# Fitting an antibody to a BrnT family toxin

How does an antibody grip a surface where acidic side chains lie beside aromatic and aliphatic ones? That is the problem this BrnT family toxin poses. Covering a greasy patch releases water favorably, but covering a carboxylate is costly unless a new partner replaces the water.

Target: MDICYDPDKDVKNRRKHGYSLADSALLDWDEMVVYEDNRQPFDEIRLIGLTYGLARLGNRIFSVCFTEHEEVYRIISLRLATRKEIQRYAET

Starting antibody Fv: VH: QVQLVQSGAEVKKPGSSVKVSCKASGYDFTGYPISWVRQAPGQGLEWMGRIIIVLGIANYAQKFQGRVTITADKSTSTAYMELSSLRSEDTAVYYCARSEKTVSKSKVFDYWGQGTTVTVSS VL: QSVLTQPPSASGTPGQRVTISCSGSSSNKRIGGPNWYQQLPGTAPKLLIYDYSNRPRGVPDRFSGSKSGTSASLAISGLQSEDEADYYCAAKIPFLRIYVFGGGIKLTVL

The two are predicted to dock like this:
């Protein structure tokens, strides 16, 4: 699985959330719950994934926003999940 | 060195419940999910469900939803699978298996318990 | 729920190359797998191939895996009598946290 991201968005994500977009490679993608991001109109379809982190990310639930084109995930944002998102992960 | 040792064989009557244990050693128990897989006589492998031990979150195959409960006791490094409302078709060997994680890759079951035979008969 | 289909049996003679199939897996590379498991008679399954083509340490290189679309193959070259076993493919159902095994293939070495 290949991951890419915009370096400018990576800087913003580190500033806002404290995680590099590259850290998304340390998520458990196999245990991920995925749904469409319908919060605001975008030029493209965006996905929200909820899953827990591996290795140095610890065993906390993360929210990743990304797009998928064939073989590549383009990561838009990465942050710790909210309490509601943790509940959604547990119930799915 | 990784080892999963399961509880012994059981004979059960229809309508009862069974709880099989899986004691882990040789690794960080909470660091890896545990799955349960069964195999009826002469049949293939059937995934039942899994627990993410550090989170205490389990999910199950649709076929078993409502009858199976998978739990873990971190203090004894032991996972459990309880199957209720037993029927003759639940006669099977039940395995626990550790889920190995590779970054960005699918789940693999790298270590398996020896299996526990559960026989459901009148 | 996704169904992984395997023929019920296959056979070969010592030294031959045998190919075992599994169809119905996702073509989406994000979903990973299928994985392959070998089950020798009377034993627990053993991981043989992961993410359709990778061999874990200790698995001989005469075992190889490949994938094309929704079809995956396990190839065994230089077939040996000890390869007589049941072989299962396994994969995640897309978008769910559910795993499935194929029905299994009994390989007989003649």
């Amino acid at each position: 699985m290949d991951i890419c991201y915009d370096p400018d968005k990576d800087v913003k994500n580190r500033r806002k959330h404290g995680y590099s977009l590259a850290d998304s490679a340390l998520l458990d993608w196999d245990e991920m719950v995925v749904y469409e991001d319908n919060r605001q109109p975008f030029d493209e379809i965006r996905l929200i994934g909820l899953t827990y982190g591996l290795a140095r990310l610890g065993n906390r639930i993360f929210s990743v926003c990304f797009t998928e084109h064939e073989e590549v995930y383009r990561i838009i944002s990465l942050r710790l999940a909210t309490r509601k998102e943790i509940q959604r992960y547990a119930e799915t | 060195q990784v080892q999963l040792v399961q509880s012994g064989a059981e004979v059960k009557k229809p309508g009862s419940s069974v709880k099989v244990s899986c004691k882990a050693s040789g690794y960080d128990f909470t660091g890896y999910p545990i799955s349960w897989v069964r195999q009826a006589p002469g049949q293939g492998l059937e995934w039942m469900g899994r627990i993410i031990i550090v989170l205490g979150i389990a999910n199950y195959a649709q076929k078993f939803q409502g009858r199976v409960t998978i739990t873990a006791d971190k203090s004894t490094s032991t996972a459990y699978m309880e199957l209720s409302s037993l029927r003759s078709e639940d006669t099977a060997v039940y395995y626990c298996a550790r889920s190995e994680k590779t970054v960005s890759k699918s789940k693999v079951f790298d270590y398996w318990g020896q299996g526990t035979t559960v026989t459901v008969s009148s | 729920q996704s169904v992984l289909t395997q023929p019920p049996s296959a056979s070969g003679t010592p030294g031959q190359r045998v190919t075992i199939s599994c169809s119905g897996s996702s073509s989406n590379k994000r979903i990973g797998g299928p994985n392959w498991y070998q089950q020798l008679p009377g034993t627990a399954p053993k991981l043989l191939i992961y993410d359709y083509s990778n061999r874990p340490r200790g698995v001989p290189d005469r075992f190889s895996g490949s994938k094309s679309g929704t079809s995956a193959s396990l190839a065994i070259s230089g077939l040996q009598s000890e390869d007589e076993a049941d072989y299962y493919c396994a994969a995640k159902i897309p978008f769910l946290r559910i795993y499935v095994f194929g029905g299994g293939i009994k390989l007989t070495v003649l």

All structures and outcomes here are computed predictions, with no laboratory measurement behind them. H: and L: mark the binder's heavy and light chains, target residues have no prefix, and numbering is sequential along each chain.

## Trial 1: H:K105G and L:N28I

Problem: H:K105 in CDR-H3 grazes M1 and D30, while L:N28 in CDR-L1 hydrogen-bonds to E68. Is the variant with H:K105G and L:N28I predicted to bind better than the start?

Solution: No, predicted worse, with no reliable pose. Isoleucine cannot supply that hydrogen bond, which may contribute.

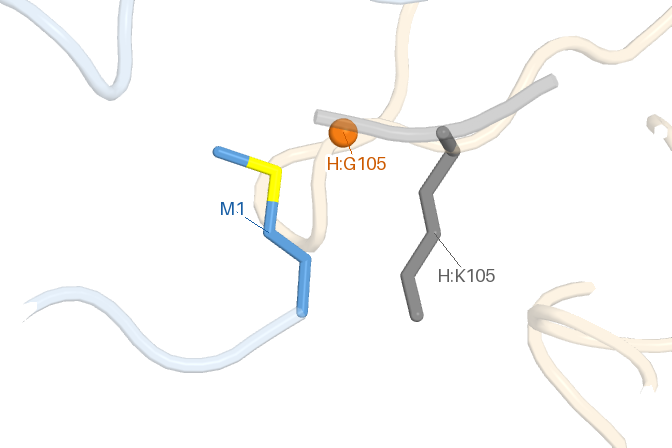
H:K105G near M1, with the old side chain gray, the new one orange and the target's residues blue. Here and below, any dashes link polar atoms that lie close in one sampled model; the text counts only contacts that most of the models share.

## Trial 2: H:V103F and L:R97S

Problem: H:V103 brushes A25 and L26. L:R97 in CDR-L3 salt-bridges E31 and hydrogen-bonds to the backbone of Y89 and T92. What affinity change is expected from H:V103F with L:R97S?

Solution: A predicted decrease. The new contacts are uncertain, but serine probably lacks the necessary reach and charge.

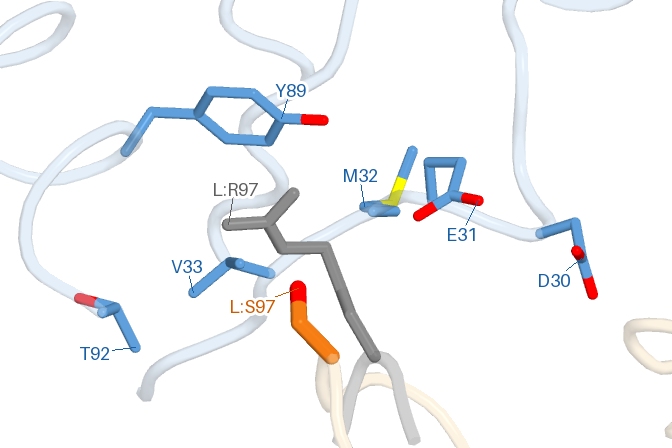
L:R97S beside E31, Y89 and T92.

## Trial 3: H:I57V, L:N28S and L:R97F

Problem: H:I57 in CDR-H2 rests on helical Y89 and A90, L:N28 bonds to E68, and L:R97 pairs with E31. Do H:I57V, L:N28S and L:R97F leave predicted binding better or worse?

Solution: Worse, with no dependable pose, so the start stays. Phenylalanine offers bulk without arginine's polar bonds, though either other swap could also be responsible.

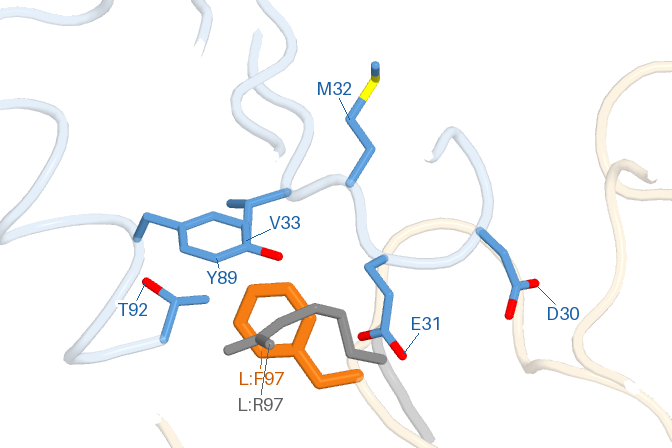
L:R97F near E31, Y89 and T92, overlaid on the earlier pose.

## Trial 4: H:S106N, H:K107R and L:P94V

Problem: H:S106 grazes D30, H:K107 contacts D30 and salt-bridges E31, and L:P94 has no steady partner. Do H:S106N, H:K107R and L:P94V make a poorer predicted binder?

Solution: No, a better one, and all three carry forward. H:R107 bridges both D28 and E31, plausibly because its broad guanidinium group can span neighboring carboxylates. Elsewhere, L:F95 gains packing against W29 and M32, and H:K101 shifts from L54 to D30. No swap can claim the credit alone.

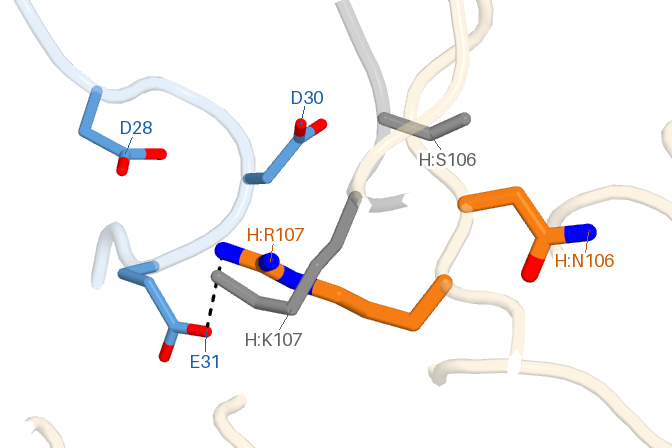
H:K107R and H:S106N beside D28, D30 and E31.

## Trial 5: H:S104D and L:L96G

Problem: H:S104 has no lasting contact, and L:L96 skims M32. Are H:S104D and L:L96G predicted to improve on the best design so far?

Solution: No, predicted far worse, without a settled pose. Aspartate may repel the target's acidic loop, and glycine may loosen CDR-L3.

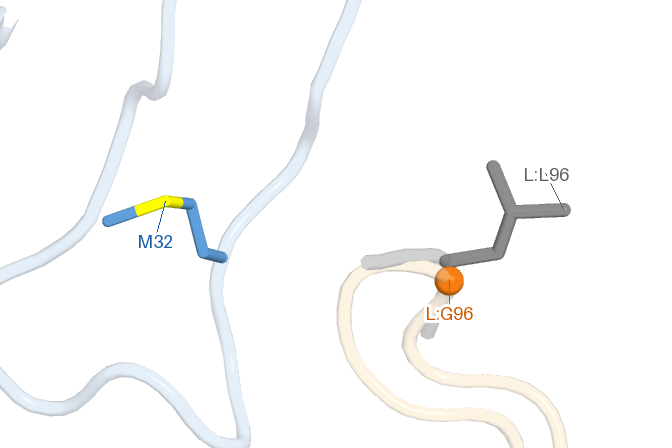
L:L96G next to M32.

## Trial 6: H:K101R, H:V103S and L:F95Y

Problem: H:K101 leans on D30, H:V103 now lacks a steady contact, and L:F95 nestles among W29, M32, V34, F66 and Y73. What is the expected affinity change for H:K101R, H:V103S and L:F95Y?

Solution: A predicted increase, so these are kept. H:R101 salt-bridges D28, H:S103 brushes D30, and L:Y95 packs less widely but holds V34 and hydrogen-bonds to Y73. H:K105 trades Y73 for E68, and H:R107 adds a salt bridge to D30. Fuller charge pairing may explain the joint gain.

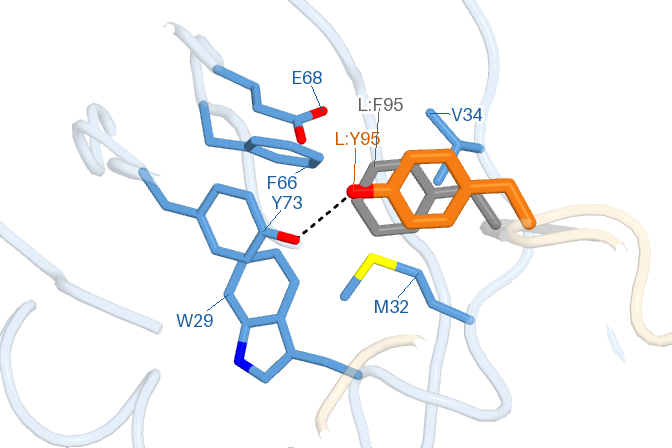
L:F95Y among W29, V34, F66 and Y73.

## Trial 7: H:L55Y and H:R101N

Problem: H:L55 lies against Y52 and N59 on the target's strands, and H:R101 pairs with D28. Do H:L55Y and H:R101N leave modelled binding better or worse?

Solution: Far worse, and the placement is uncertain. Tyrosine may crowd the strands, while neutral asparagine cannot keep the salt bridge.

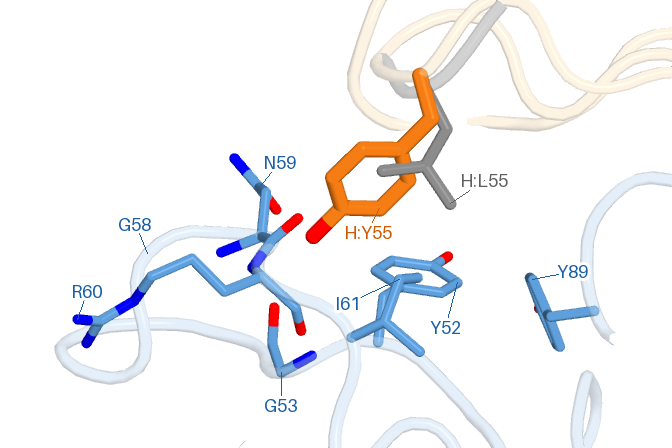
H:L55Y near Y52, N59 and I61, overlaid on the earlier pose.

## Trial 8: H:R101W and L:Y95Q

Problem: H:R101 meets D28 and D30, while L:Y95 meets V34 and Y73. Is the variant with H:R101W and L:Y95Q a poorer predicted binder?

Solution: Yes, much poorer, with no trustworthy pose. Tryptophan removes a charge facing acids, and glutamine probably covers V34 less well than a ring.

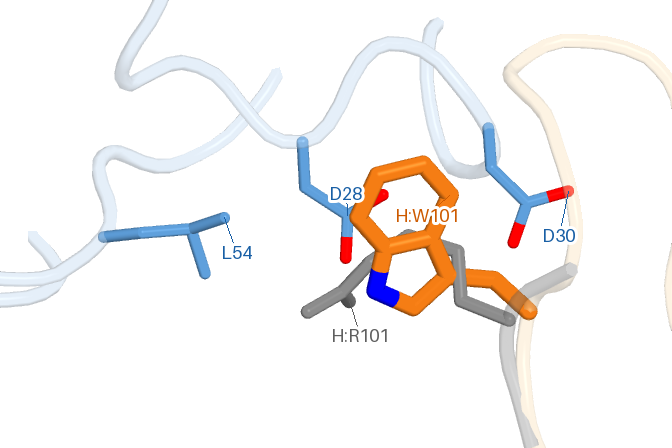
H:R101W near D28, D30 and L54, superimposed on the earlier pose.

## Trial 9: L:Y95F and L:R97G

Problem: L:Y95 hydrogen-bonds to Y73, and L:R97 reaches E31, V33, Y89 and T92. Are L:Y95F and L:R97G predicted to give a better binder?

Solution: No, predicted far worse, with contacts unresolved. Phenylalanine is tolerated here in earlier designs, so losing arginine is the likelier cause.

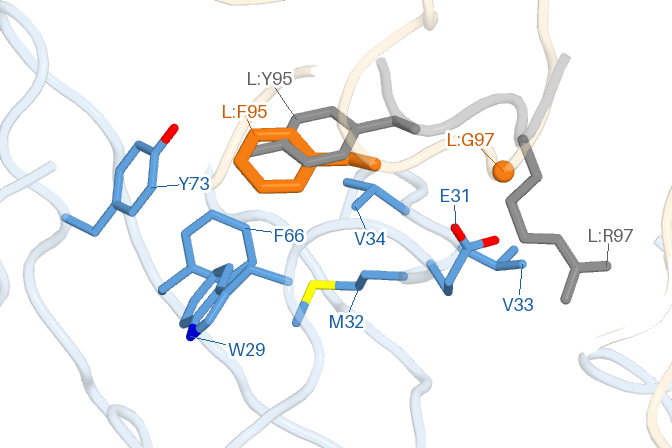
L:Y95F and L:R97G with E31, V33, V34 and Y73.

## Trial 10: H:L55A, H:K105R and L:R97A

Problem: H:L55 covers Y52 and N59, H:K105 salt-bridges E68 and E71, and L:R97 holds the backbone of Y89 and T92. What affinity change is expected from H:L55A, H:K105R and L:R97A?

Solution: A large predicted decrease, with no clear pose. The alanines probably sacrifice packing and hydrogen bonds, obscuring any effect of H:K105R.

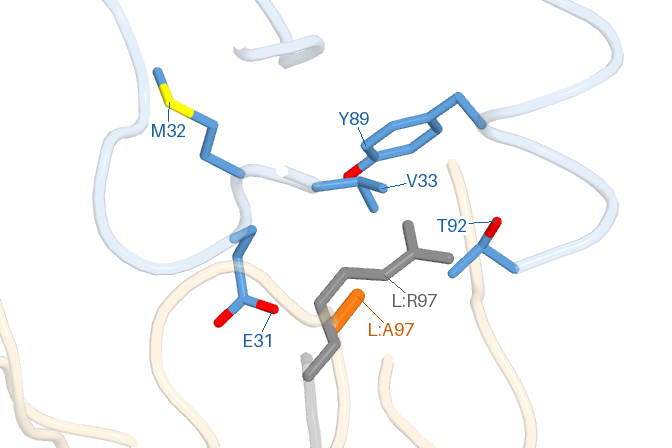
L:R97A beside E31, V33, Y89 and T92.

## Trial 11: H:L55Q and L:K92F

Problem: H:L55 touches Y52 and N59, while L:K92 engages both the backbone and carboxylate of D30. Is computed binding better or worse with H:L55Q and L:K92F?

Solution: Much worse, and no convincing pose emerges. Both swaps look mismatched, putting a polar amide at a packing site and a greasy ring beside an acid.

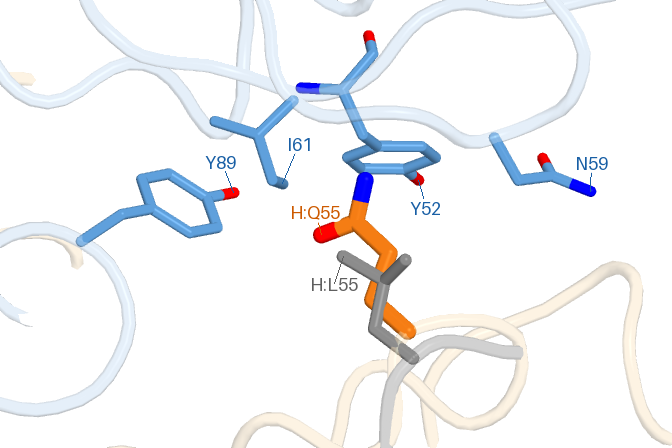
H:L55Q near Y52 and N59, overlaid on the earlier pose.

## Trial 12: H:R50H, H:S104K and L:R30N

Problem: H:R50 salt-bridges E31, H:S104 now touches M1 and bonds backbone to backbone with D30, and L:R30 has no steady partner. Do H:R50H, H:S104K and L:R30N make a poorer predicted binder?

Solution: Yes, far poorer, with uncertain geometry. Histidine, shorter and mostly neutral, probably loses E31, and lysine may not fit where serine sits.

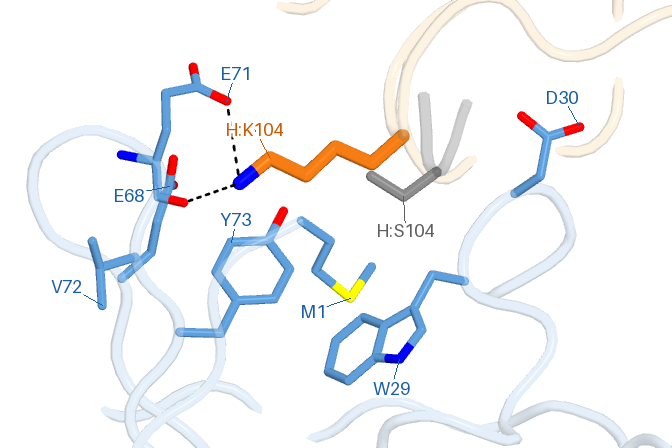
H:S104K among M1, W29, D30 and Y73.

## Trial 13: H:P33N and L:N28K

Problem: H:P33 in CDR-H1 grazes E31, and L:N28 no longer has a stable contact. Is the variant with H:P33N and L:N28K predicted to bind better?

Solution: Yes, predicted better, and both swaps stay. Yet H:N33 still only grazes E31, and L:K28 finds no steady partner. Elsewhere, H:R50 gains packing on E31, H:R101 bonds to N59, and H:K105 trades E68 for W29. H:R101 also loses its D30 packing, and L:Y95 its bond to Y73. These mixed shifts do not clearly explain the gain.

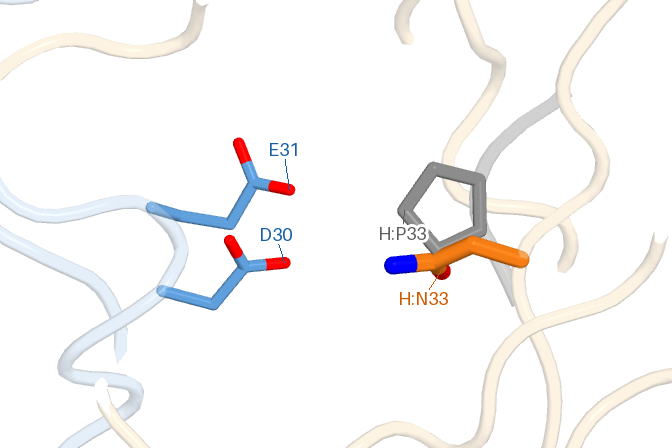
H:P33N beside D30 and E31.

## Trial 14: H:A58P and H:K105F

Problem: H:A58 makes no persistent contact, while H:K105 lies against W29 and Y73, hydrogen-bonding to the latter. What affinity change is expected from H:A58P with H:K105F?

Solution: A predicted increase, and both carry forward. H:F105 presses against M1, W29 and Y73, a patch that plausibly suits a ring. H:P58 has no steady contact but may stiffen CDR-H2. Meanwhile, L:R30 bonds to Y73 and L:R97 meets M32, while hydrogen bonds from L:Y95 to E68 and L:R97 to Y89 disappear.

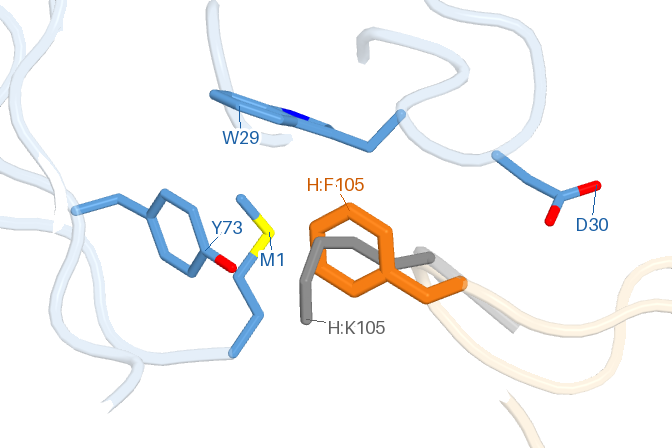
H:K105F among M1, W29 and Y73.

## Trial 15: H:I52D and L:K92N

Problem: H:I52 sits against E31, Y52 and Y89, and L:K92 salt-bridges D30 and E31. Do H:I52D and L:K92N leave predicted binding better or worse?

Solution: Far worse, with no reliable placement. Adding an acid and removing a base near E31 probably creates repulsion, besides costing aliphatic packing.

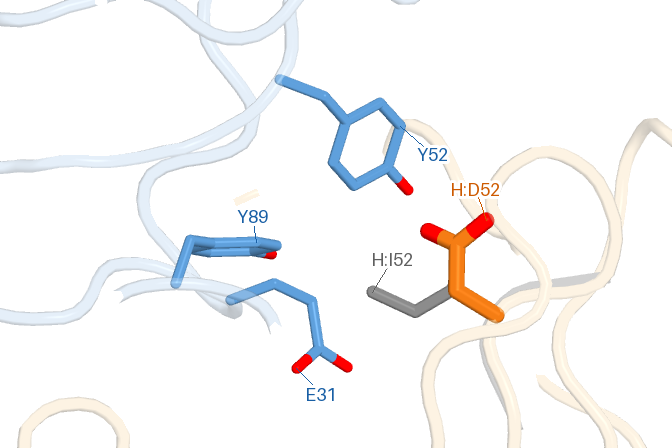
H:I52D near E31, Y52 and Y89, superimposed on the earlier pose.

## Trial 16: H:S104I, H:R107H and L:R97Q

Problem: H:S104 meets M1 and D30, H:R107 bridges D28, D30 and E31, and L:R97 lies along E31 to V33 and bonds to T92. Do H:S104I, H:R107H and L:R97Q give a poorer predicted binder?

Solution: Yes, much poorer, and the pose is unresolved. Losing the arginines likely weakens charge pairing, and branched isoleucine may crowd the loop.

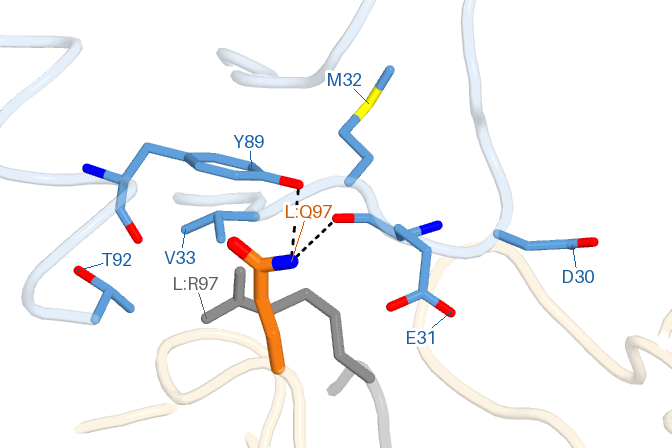
L:R97Q beside E31, M32, V33 and T92.

## What the predictions favor

The overall best comes from trial 14 and is predicted to bind far better than the start, with a confidently modelled interface. It combines the swaps of trials 4, 6, 13 and 14.

Final design: VH: QVQLVQSGAEVKKPGSSVKVSCKASGYDFTGYNISWVRQAPGQGLEWMGRIIIVLGIPNYAQKFQGRVTITADKSTSTAYMELSSLRSEDTAVYYCARSERTSSFNRVFDYWGQGTTVTVSS VL: QSVLTQPPSASGTPGQRVTISCSGSSSKKRIGGPNWYQQLPGTAPKLLIYDYSNRPRGVPDRFSGSKSGTSASLAISGLQSEDEADYYCAAKIVYLRIYVFGGGIKLTVL

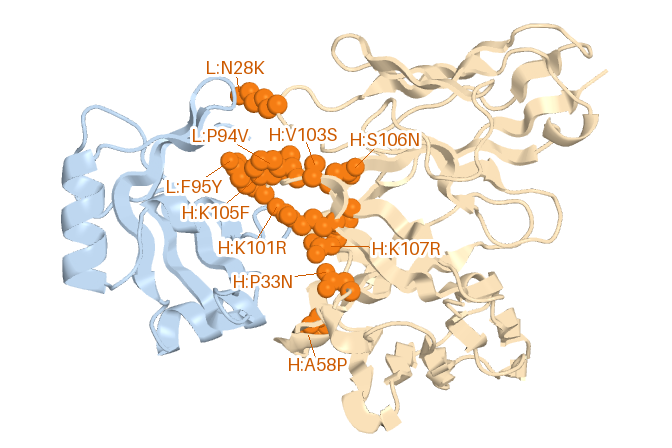
The final complex, with the target pale blue, the binder pale orange and side chains that differ from the start as orange spheres.

The predictions favor long, positive side chains around D28, D30 and E31: H:R50, H:R101, H:R107 and L:K92, joined in the final model by a hydrogen bond from H:N33. They also favor keeping L:R97, which combines packing with a bond to the target's backbone. Every variant replacing it fares worse, though always alongside other swaps.

Around that charged center, they favor aliphatic H:I52, H:L55 and H:I57 against Y52 and Y89, and aromatic rings at H:105 for M1, W29 and Y73 and at L:95 for V34 and F66. They disfavor adding acids or removing bases beside the acidic loop, and replacing H:L55 or the small H:S104. Because no swap is tested alone, each preference remains an inference.